Student: The target is bacterial ribosome-binding factor A: MKRQRLDKIDRLIQRELARIVREDLKDPRLGFVTITRVETTADLNYAKVHVGCIGDRHQAKQSLLALESAKRFLRGELGEAVDLRHTPELQFVEDRSAEKAIAVTHLIDEVVKERPGE

The starting binder is a nanobody, numbered sequentially: QVQLQQSGGGLVQAGGSLRLSCAASGRTSSIKRIGWFRQAPGKEREFVGGIRLSIGSTTYADSVRGRFTISRDDAKATVYLQMNSLKPEDTAVYYCATDRLIELGGRTVYVLIWGQGTQVTVSS

Predicted starting complex, target first:
């Protein structure tokens, strides 16, 4: 599969999983998480989902357990939301660099505010 | 287009209680979760606890678990942080925050929207 097409698939999966996890996952163990990056294999068999966990180590562990318990649910919701020939199996990995997301998000807020009326 | 207005706080002796409020305005239907954070002088801002509004589930940092409770009043679009058994180590500026998803350069990113901050001081 071409690199550009695979990049588009990664962005599509990230967008839809971010929405599904934020809005639809009902597990009370899930804390304040962000999906920072998705890396899908060219054969569409697997998607590595990088997750930033906000909070202490216990909360990060609980959030990752919630995501792992929900793999089949999330894959099913993803399959309904995207039109892919094959919906990849999800592999969640922690993104420890995202613990600085608060500072990075402040910079993104400044960029967004420079576009009035959006 | 969401604003968070904080209230509450102040000076309290150790062992005391305070309740902080985080009132949302604007497009409040887009708010899916509210987090509470705090920043002590010379330290980084740290997560205190949060609530997912769709199901009402709450999470807490270990340092406050069992002492702090998050609740909400949907009619007032307000989330509360009830702080009990306060310790001098809880002294900080407390912030509430929510997130939203935006498209930036073809990528989906999380953006935090912060309240203005409320000082809590716990004396011995």
């Amino acid at each position: 599969m071409k690199r550009q097409r695979l990049d588009k698939i990664d962005r599509l999966i990230q967008r839809e999983l971010a929405r599904i996890v934020r809005e639809d996952l009902k597990d009370p163990r899930l804390g304040f998480v962000t999906i920072t990056r998705v890396e899908t294999t060219a054969d569409l068999n697997y998607a590595k989902v990088h997750v930033g966990c906000i909070g202490d180590r216990h909360q990060a562990k609980q959030s990752l357990l919630a995501l792992e318990s929900a793999k089949r649910f999330l894959r099913g919701e993803l399959g309904e939301a995207v039109d892919l020939r094959h919906t990849p199996e999800l592999q969640f990995v922690e993104d420890r660099s995202a613990e600085k997301a608060i500072a990075v998000t402040h910079l993104i807020d400044e960029v967004v505010k420079e576009r009035p009326g959006e | 287009q969401v604003q968070l207005q904080q209230s509450g706080g102040g000076l309290v002796q150790a062992g005391g209680s305070l309740r902080l409020s985080c009132a949302a305005s604007g497009r409040t239907s887009s708010i899916k979760r509210i987090g509470w954070f705090r920043q002590a002088p010379g330290k980084e801002r740290e997560f205190v606890g949060g609530i997912r509004l769709s199901i009402g589930s709450t999470t807490y940092a270990d340092s406050v678990r069992g002492r702090f409770t998050i609740s909400r009043d949907d009619a007032k679009a307000t989330v509360y942080l009830q702080m009990n058994s306060l310790k001098p180590e809880d002294t900080a500026v407390y912030y509430c925050a929510t997130d939203r998803l935006i498209e930036l350069g073809g990528r989906t990113v999380y953006v935090l929207i912060w309240g203005q901050g409320t000082q809590v001081t716990v004396s011995s």

What is the site like?

Tutor: The target offers an arginine-rich helix including R22, a loop carrying K26, P28 and F32, an adjoining strand, and another helix around I108. All structures and binding changes here are computed, not measured.

Student: Do R52P and T108G make a better binder?

Tutor: No, a worse one is predicted. Proline loses R52's hydrogen bonds to the target backbone at L25 and D27. Glycine keeps the backbone bond to target Q14 but stops touching R15. Either loss could matter.

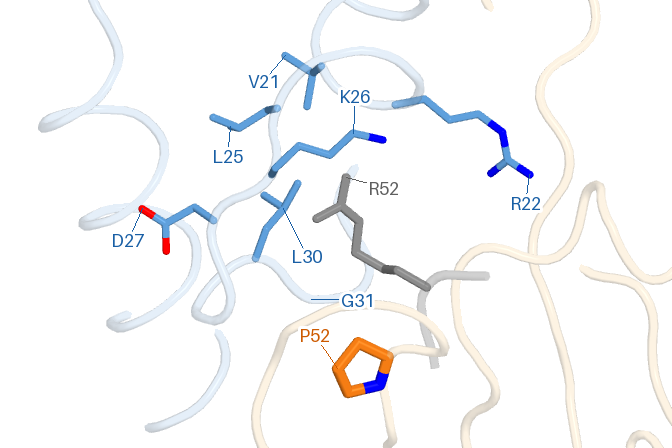
R52P near target L25 and D27, with the old side chain gray, the new one orange and target residues blue. These views use one predicted model apiece and draw its polar contacts as dashes; the text counts only contacts that most of the models share.

Student: Imagine the parent sequence with only K32D and I102L. How does affinity compare?

Tutor: It is predicted to be comparable. The short aspartate gives up lysine's contacts with target R22 and E23, and leucine only grazes target V112, apparently at little net cost.

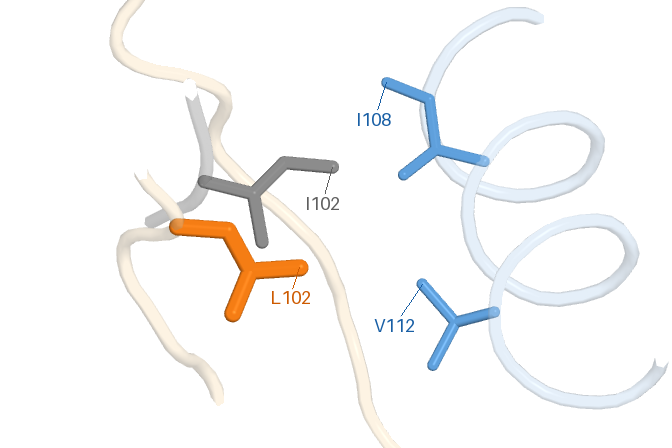
I102L beside target I108 and V112.

Student: Do T59S and V111I strengthen binding?

Tutor: No, modelled binding stays about the same. Serine gains a hydrogen bond to target Q59, while isoleucine loses valine's packing against target I108 and D109. The effects may cancel.

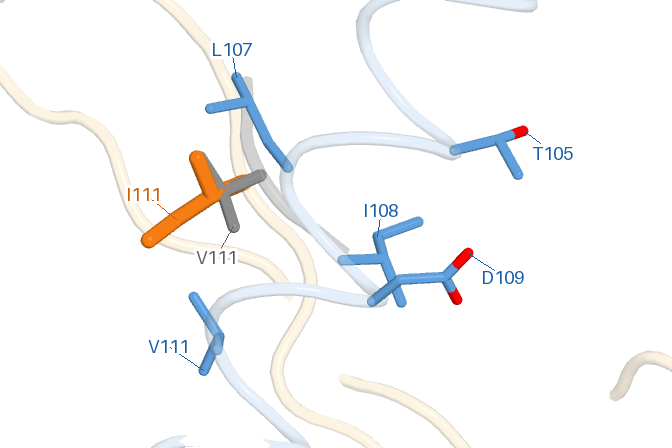
V111I near target T105, I108 and D109.

Student: What is your estimate for I55E with V111I?

Tutor: They likely impair predicted binding. I55 rests against target K26, whereas glutamate hardly reaches it and forms no salt bridge despite its opposite charge. Binder I111 retains contact with target I108 but not D109.

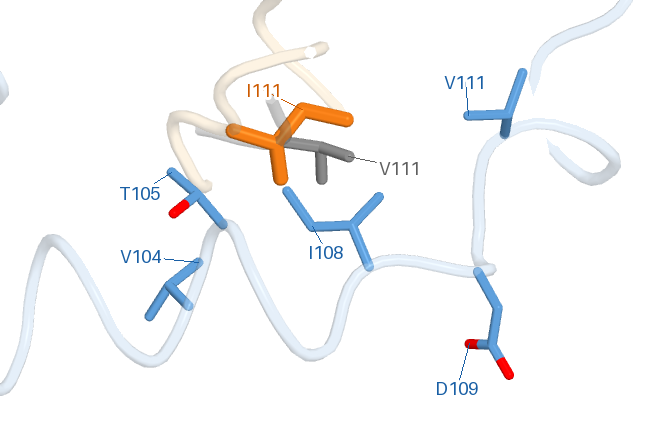
V111I beside target I108 and D109.

Student: G106D with T108S would impair recognition. True?

Tutor: True, as predicted. Aspartate gains a salt bridge to target R11, and serine preserves threonine's contacts with target Q14 and R15, so these contacts do not explain the decline.

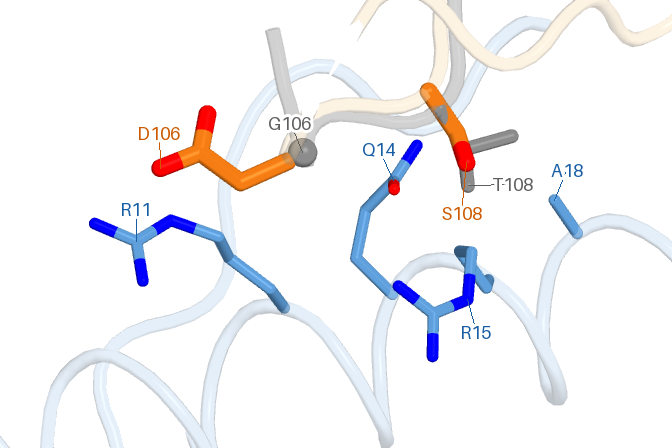
T108S and G106D near target R11, Q14 and R15.

Student: Do T108I and Y110R make a better binder?

Tutor: No, the prediction is far worse, with no reliable placement on the target. Y110 lies against target A18, T34 and I35, and T108 against target R15. Adding arginine near this positive helix may be costly, though isoleucine could share the blame.

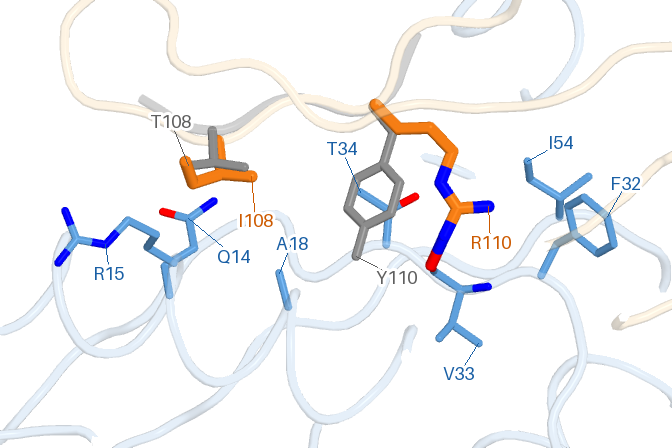
Y110R and T108I near target R15, A18 and T34.

Student: Picture a variant with R52F and L104G. How would its affinity compare?

Tutor: Much lower affinity is expected. Phenylalanine touches target K26, but its ring cannot replace arginine's hydrogen bonds to the loop backbone. Binder L104 has little contact to lose, which suggests position 52 matters more.

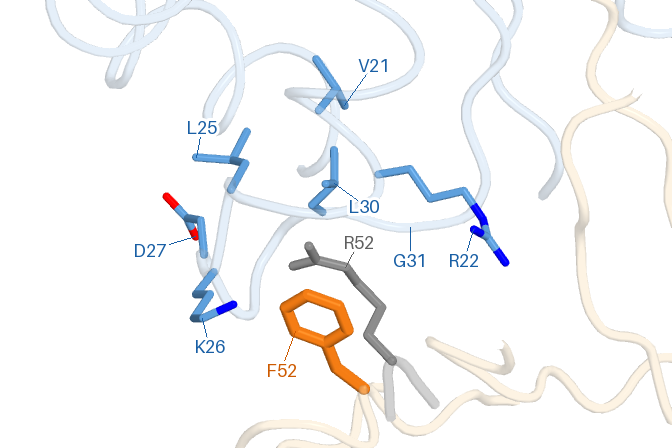
R52F beside target L25, K26 and D27.

Student: Do L101Q and L112P strengthen binding?

Tutor: No, predicted binding gets far weaker, and the complex is uncertain. Binder L101 normally covers target A18 and R22, while L112 meets target T105. Losing hydrophobic packing may hurt, and proline could also distort the binder's CDR3 loop.

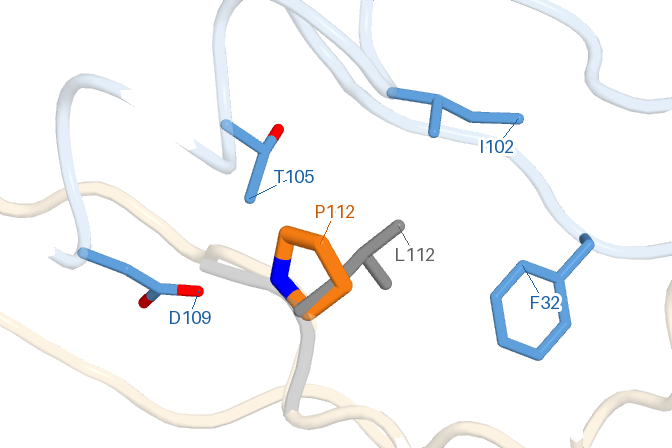
L112P laid onto the parent's pose, near target F32 and T105.

Student: Would Y110T with V111F improve, impair or maintain binding?

Tutor: Improvement is predicted, and this becomes the parent sequence. Threonine trades tyrosine's broader packing and hydrogen bond to target I35 for a bond to T34, so a small hydroxyl side chain seems to suit the strand. Phenylalanine lies against target D109. Neither replacement can be credited alone.

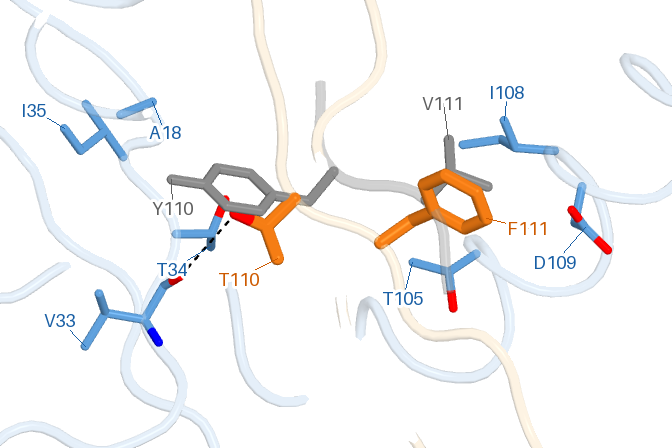
Y110T and V111F near target T34, I35 and D109.

Student: S30W with I102W would impair recognition. Is that so?

Tutor: Yes, modelled recognition suffers. Position 30 bonds to target R22 through backbone either way, and W102 merely brushes target V112. The bulky rings add little, and binder R107 loses its hydrogen bond to target Q14.

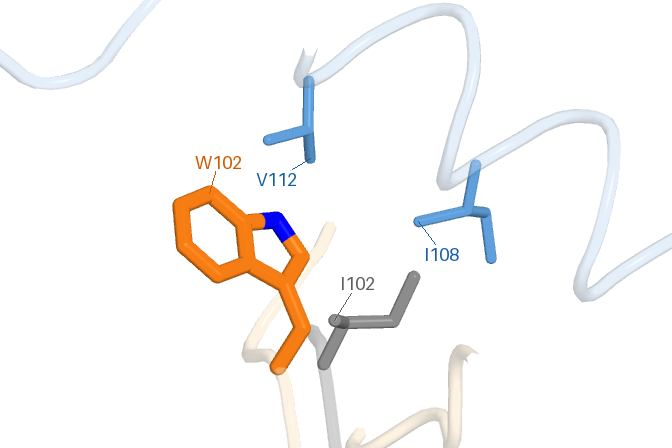
I102W near target I108 and V112.

Student: Is the binder better with K32E and G35N?

Tutor: Yes, it is predicted to be, and both carry forward. Glutamate keeps contact with target R22 and adds a salt bridge to K26, plausibly suiting this positive patch better than lysine. Asparagine packs against target F32, which glycine scarcely reaches. The binder also shifts, so the cause may be distributed.

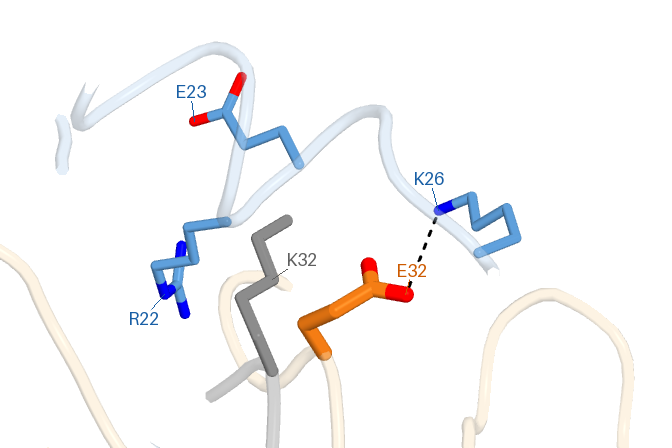
K32E among target R22, E23 and K26.

Student: Suppose only R100G and L104V are added. Where does affinity land?

Tutor: Computed affinity is roughly unchanged, so the parent sequence stays. Position 100 only skims target R22 before and after, and neither residue at 104 makes lasting contact.

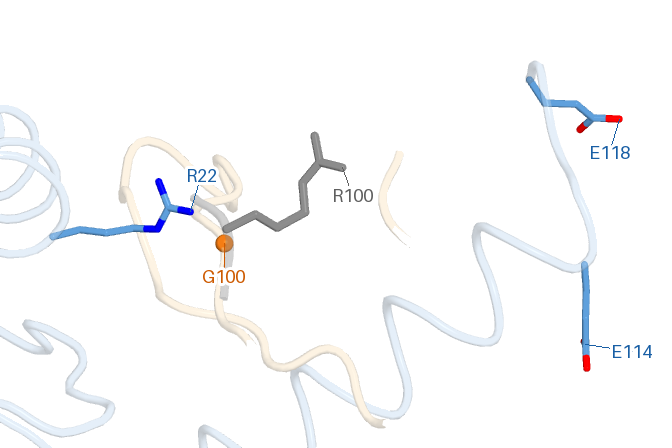
R100G near target R22, E114 and E118.

Student: Do S30T and R52A strengthen binding?

Tutor: No, expected binding is far weaker, with no dependable arrangement. Alanine is too short to reproduce R52's packing against target K26 or its bond to L25. Threonine might also disturb position 30's backbone bond to target R22.

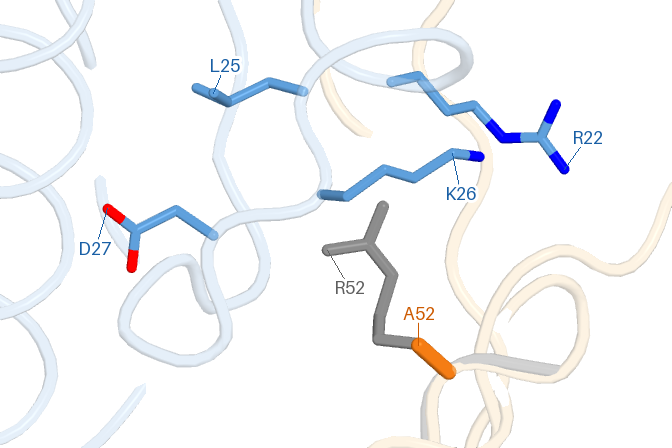
R52A laid onto the parent's pose, near target L25 and K26.

Student: How do you expect R52Q with I55F to affect binding?

Tutor: They likely improve predicted binding, and both join the parent sequence. Glutamine loses the bond to target L25 but packs against K26 and P28, and removes a positive charge beside that lysine. Phenylalanine also settles against target K26, which isoleucine only grazes in this parent. Less repulsion and fuller packing may both contribute.

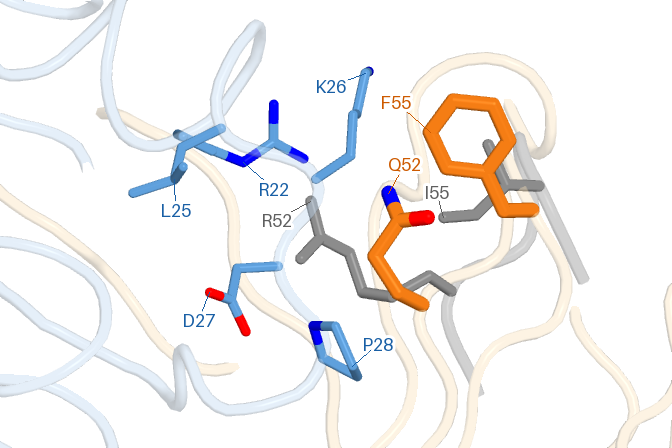
R52Q and I55F beside target K26 and P28.

Student: R33H with I102A would impair recognition. True?

Tutor: True, severely so in the prediction, which finds no convincing fit. Binder R33 bonds to the target backbone at L25 and L30 and lies against F32, a reach histidine probably lacks. Binder I102 has little contact, making it the less likely cause.

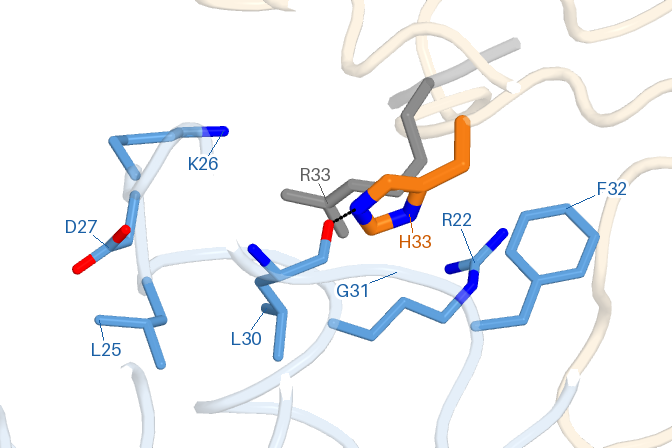
R33H near target L25, L30 and F32.

Student: Do A97K and T98N make a better binder?

Tutor: No, a far worse one is predicted, without a trustworthy pose. Binder A97 sits against target F32, with T98 at its edge. A long, charged lysine may crowd that ring, although asparagine's effect cannot be separated.

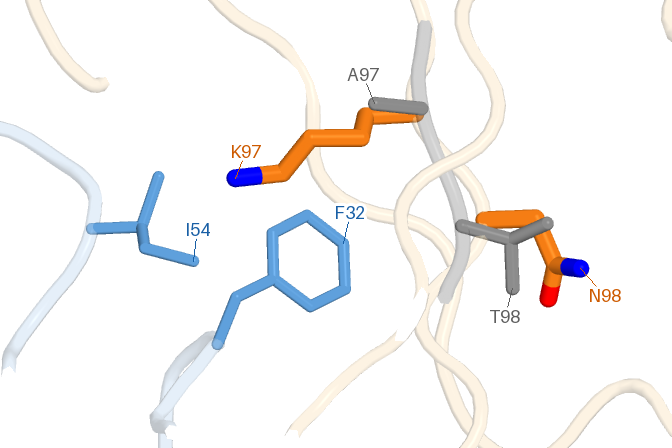
A97K and T98N laid onto the parent's pose, near target F32 and I54.

Student: Imagine E32D with A97E instead. How does affinity compare?

Tutor: Predicted affinity is much lower, and placement is again uncertain. The shorter aspartate may miss the salt bridge to target K26, while glutamate at 97 would put a charge against target F32.

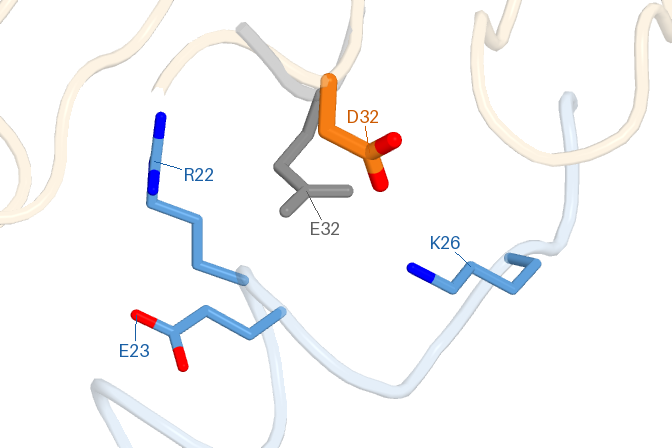
E32D laid onto the parent's pose, near target R22, E23 and K26.

Student: Which design is best overall?

Tutor: The one carrying K32E, G35N, R52Q, I55F, Y110T and V111F. It has a confidently modelled interface and is predicted to bind far better than the start: QVQLQQSGGGLVQAGGSLRLSCAASGRTSSIERINWFRQAPGKEREFVGGIQLSFGSTTYADSVRGRFTISRDDAKATVYLQMNSLKPEDTAVYYCATDRLIELGGRTVTFLIWGQGTQVTVSS

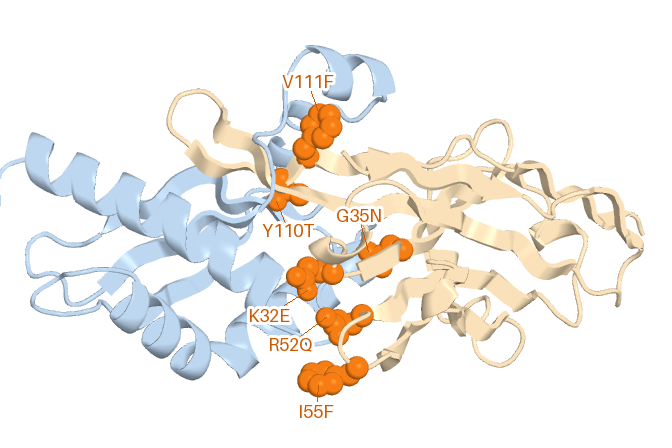
The final complex, with the target pale blue, the binder pale orange and side chains differing from the start as orange spheres.

Student: What does this target want from a binder?

Tutor: The predictions favor acidic side chains facing its positive ones: binder E32 at target K26, and binder D99 at target R22. They favor neutral Q52 with aromatic F55 against the target's K26 loop, and a long hydrogen-bond donor, binder R33, along that loop's backbone. Around target F32, they favor the binder's small A97, neutral N35 and hydrophobic L112. Binder T108 and T110 suit the target's Q14 helix and T34 strand, with F111 against target I108 and D109.

Because the replacements come in pairs, individual preferences remain inferences. Still, the predictions argue against charge at binder position 97, arginine at 110, proline at 112, shortening R33, and proline, alanine or phenylalanine at 52. Extra bulk or a new salt bridge at the rim does not ensure a gain.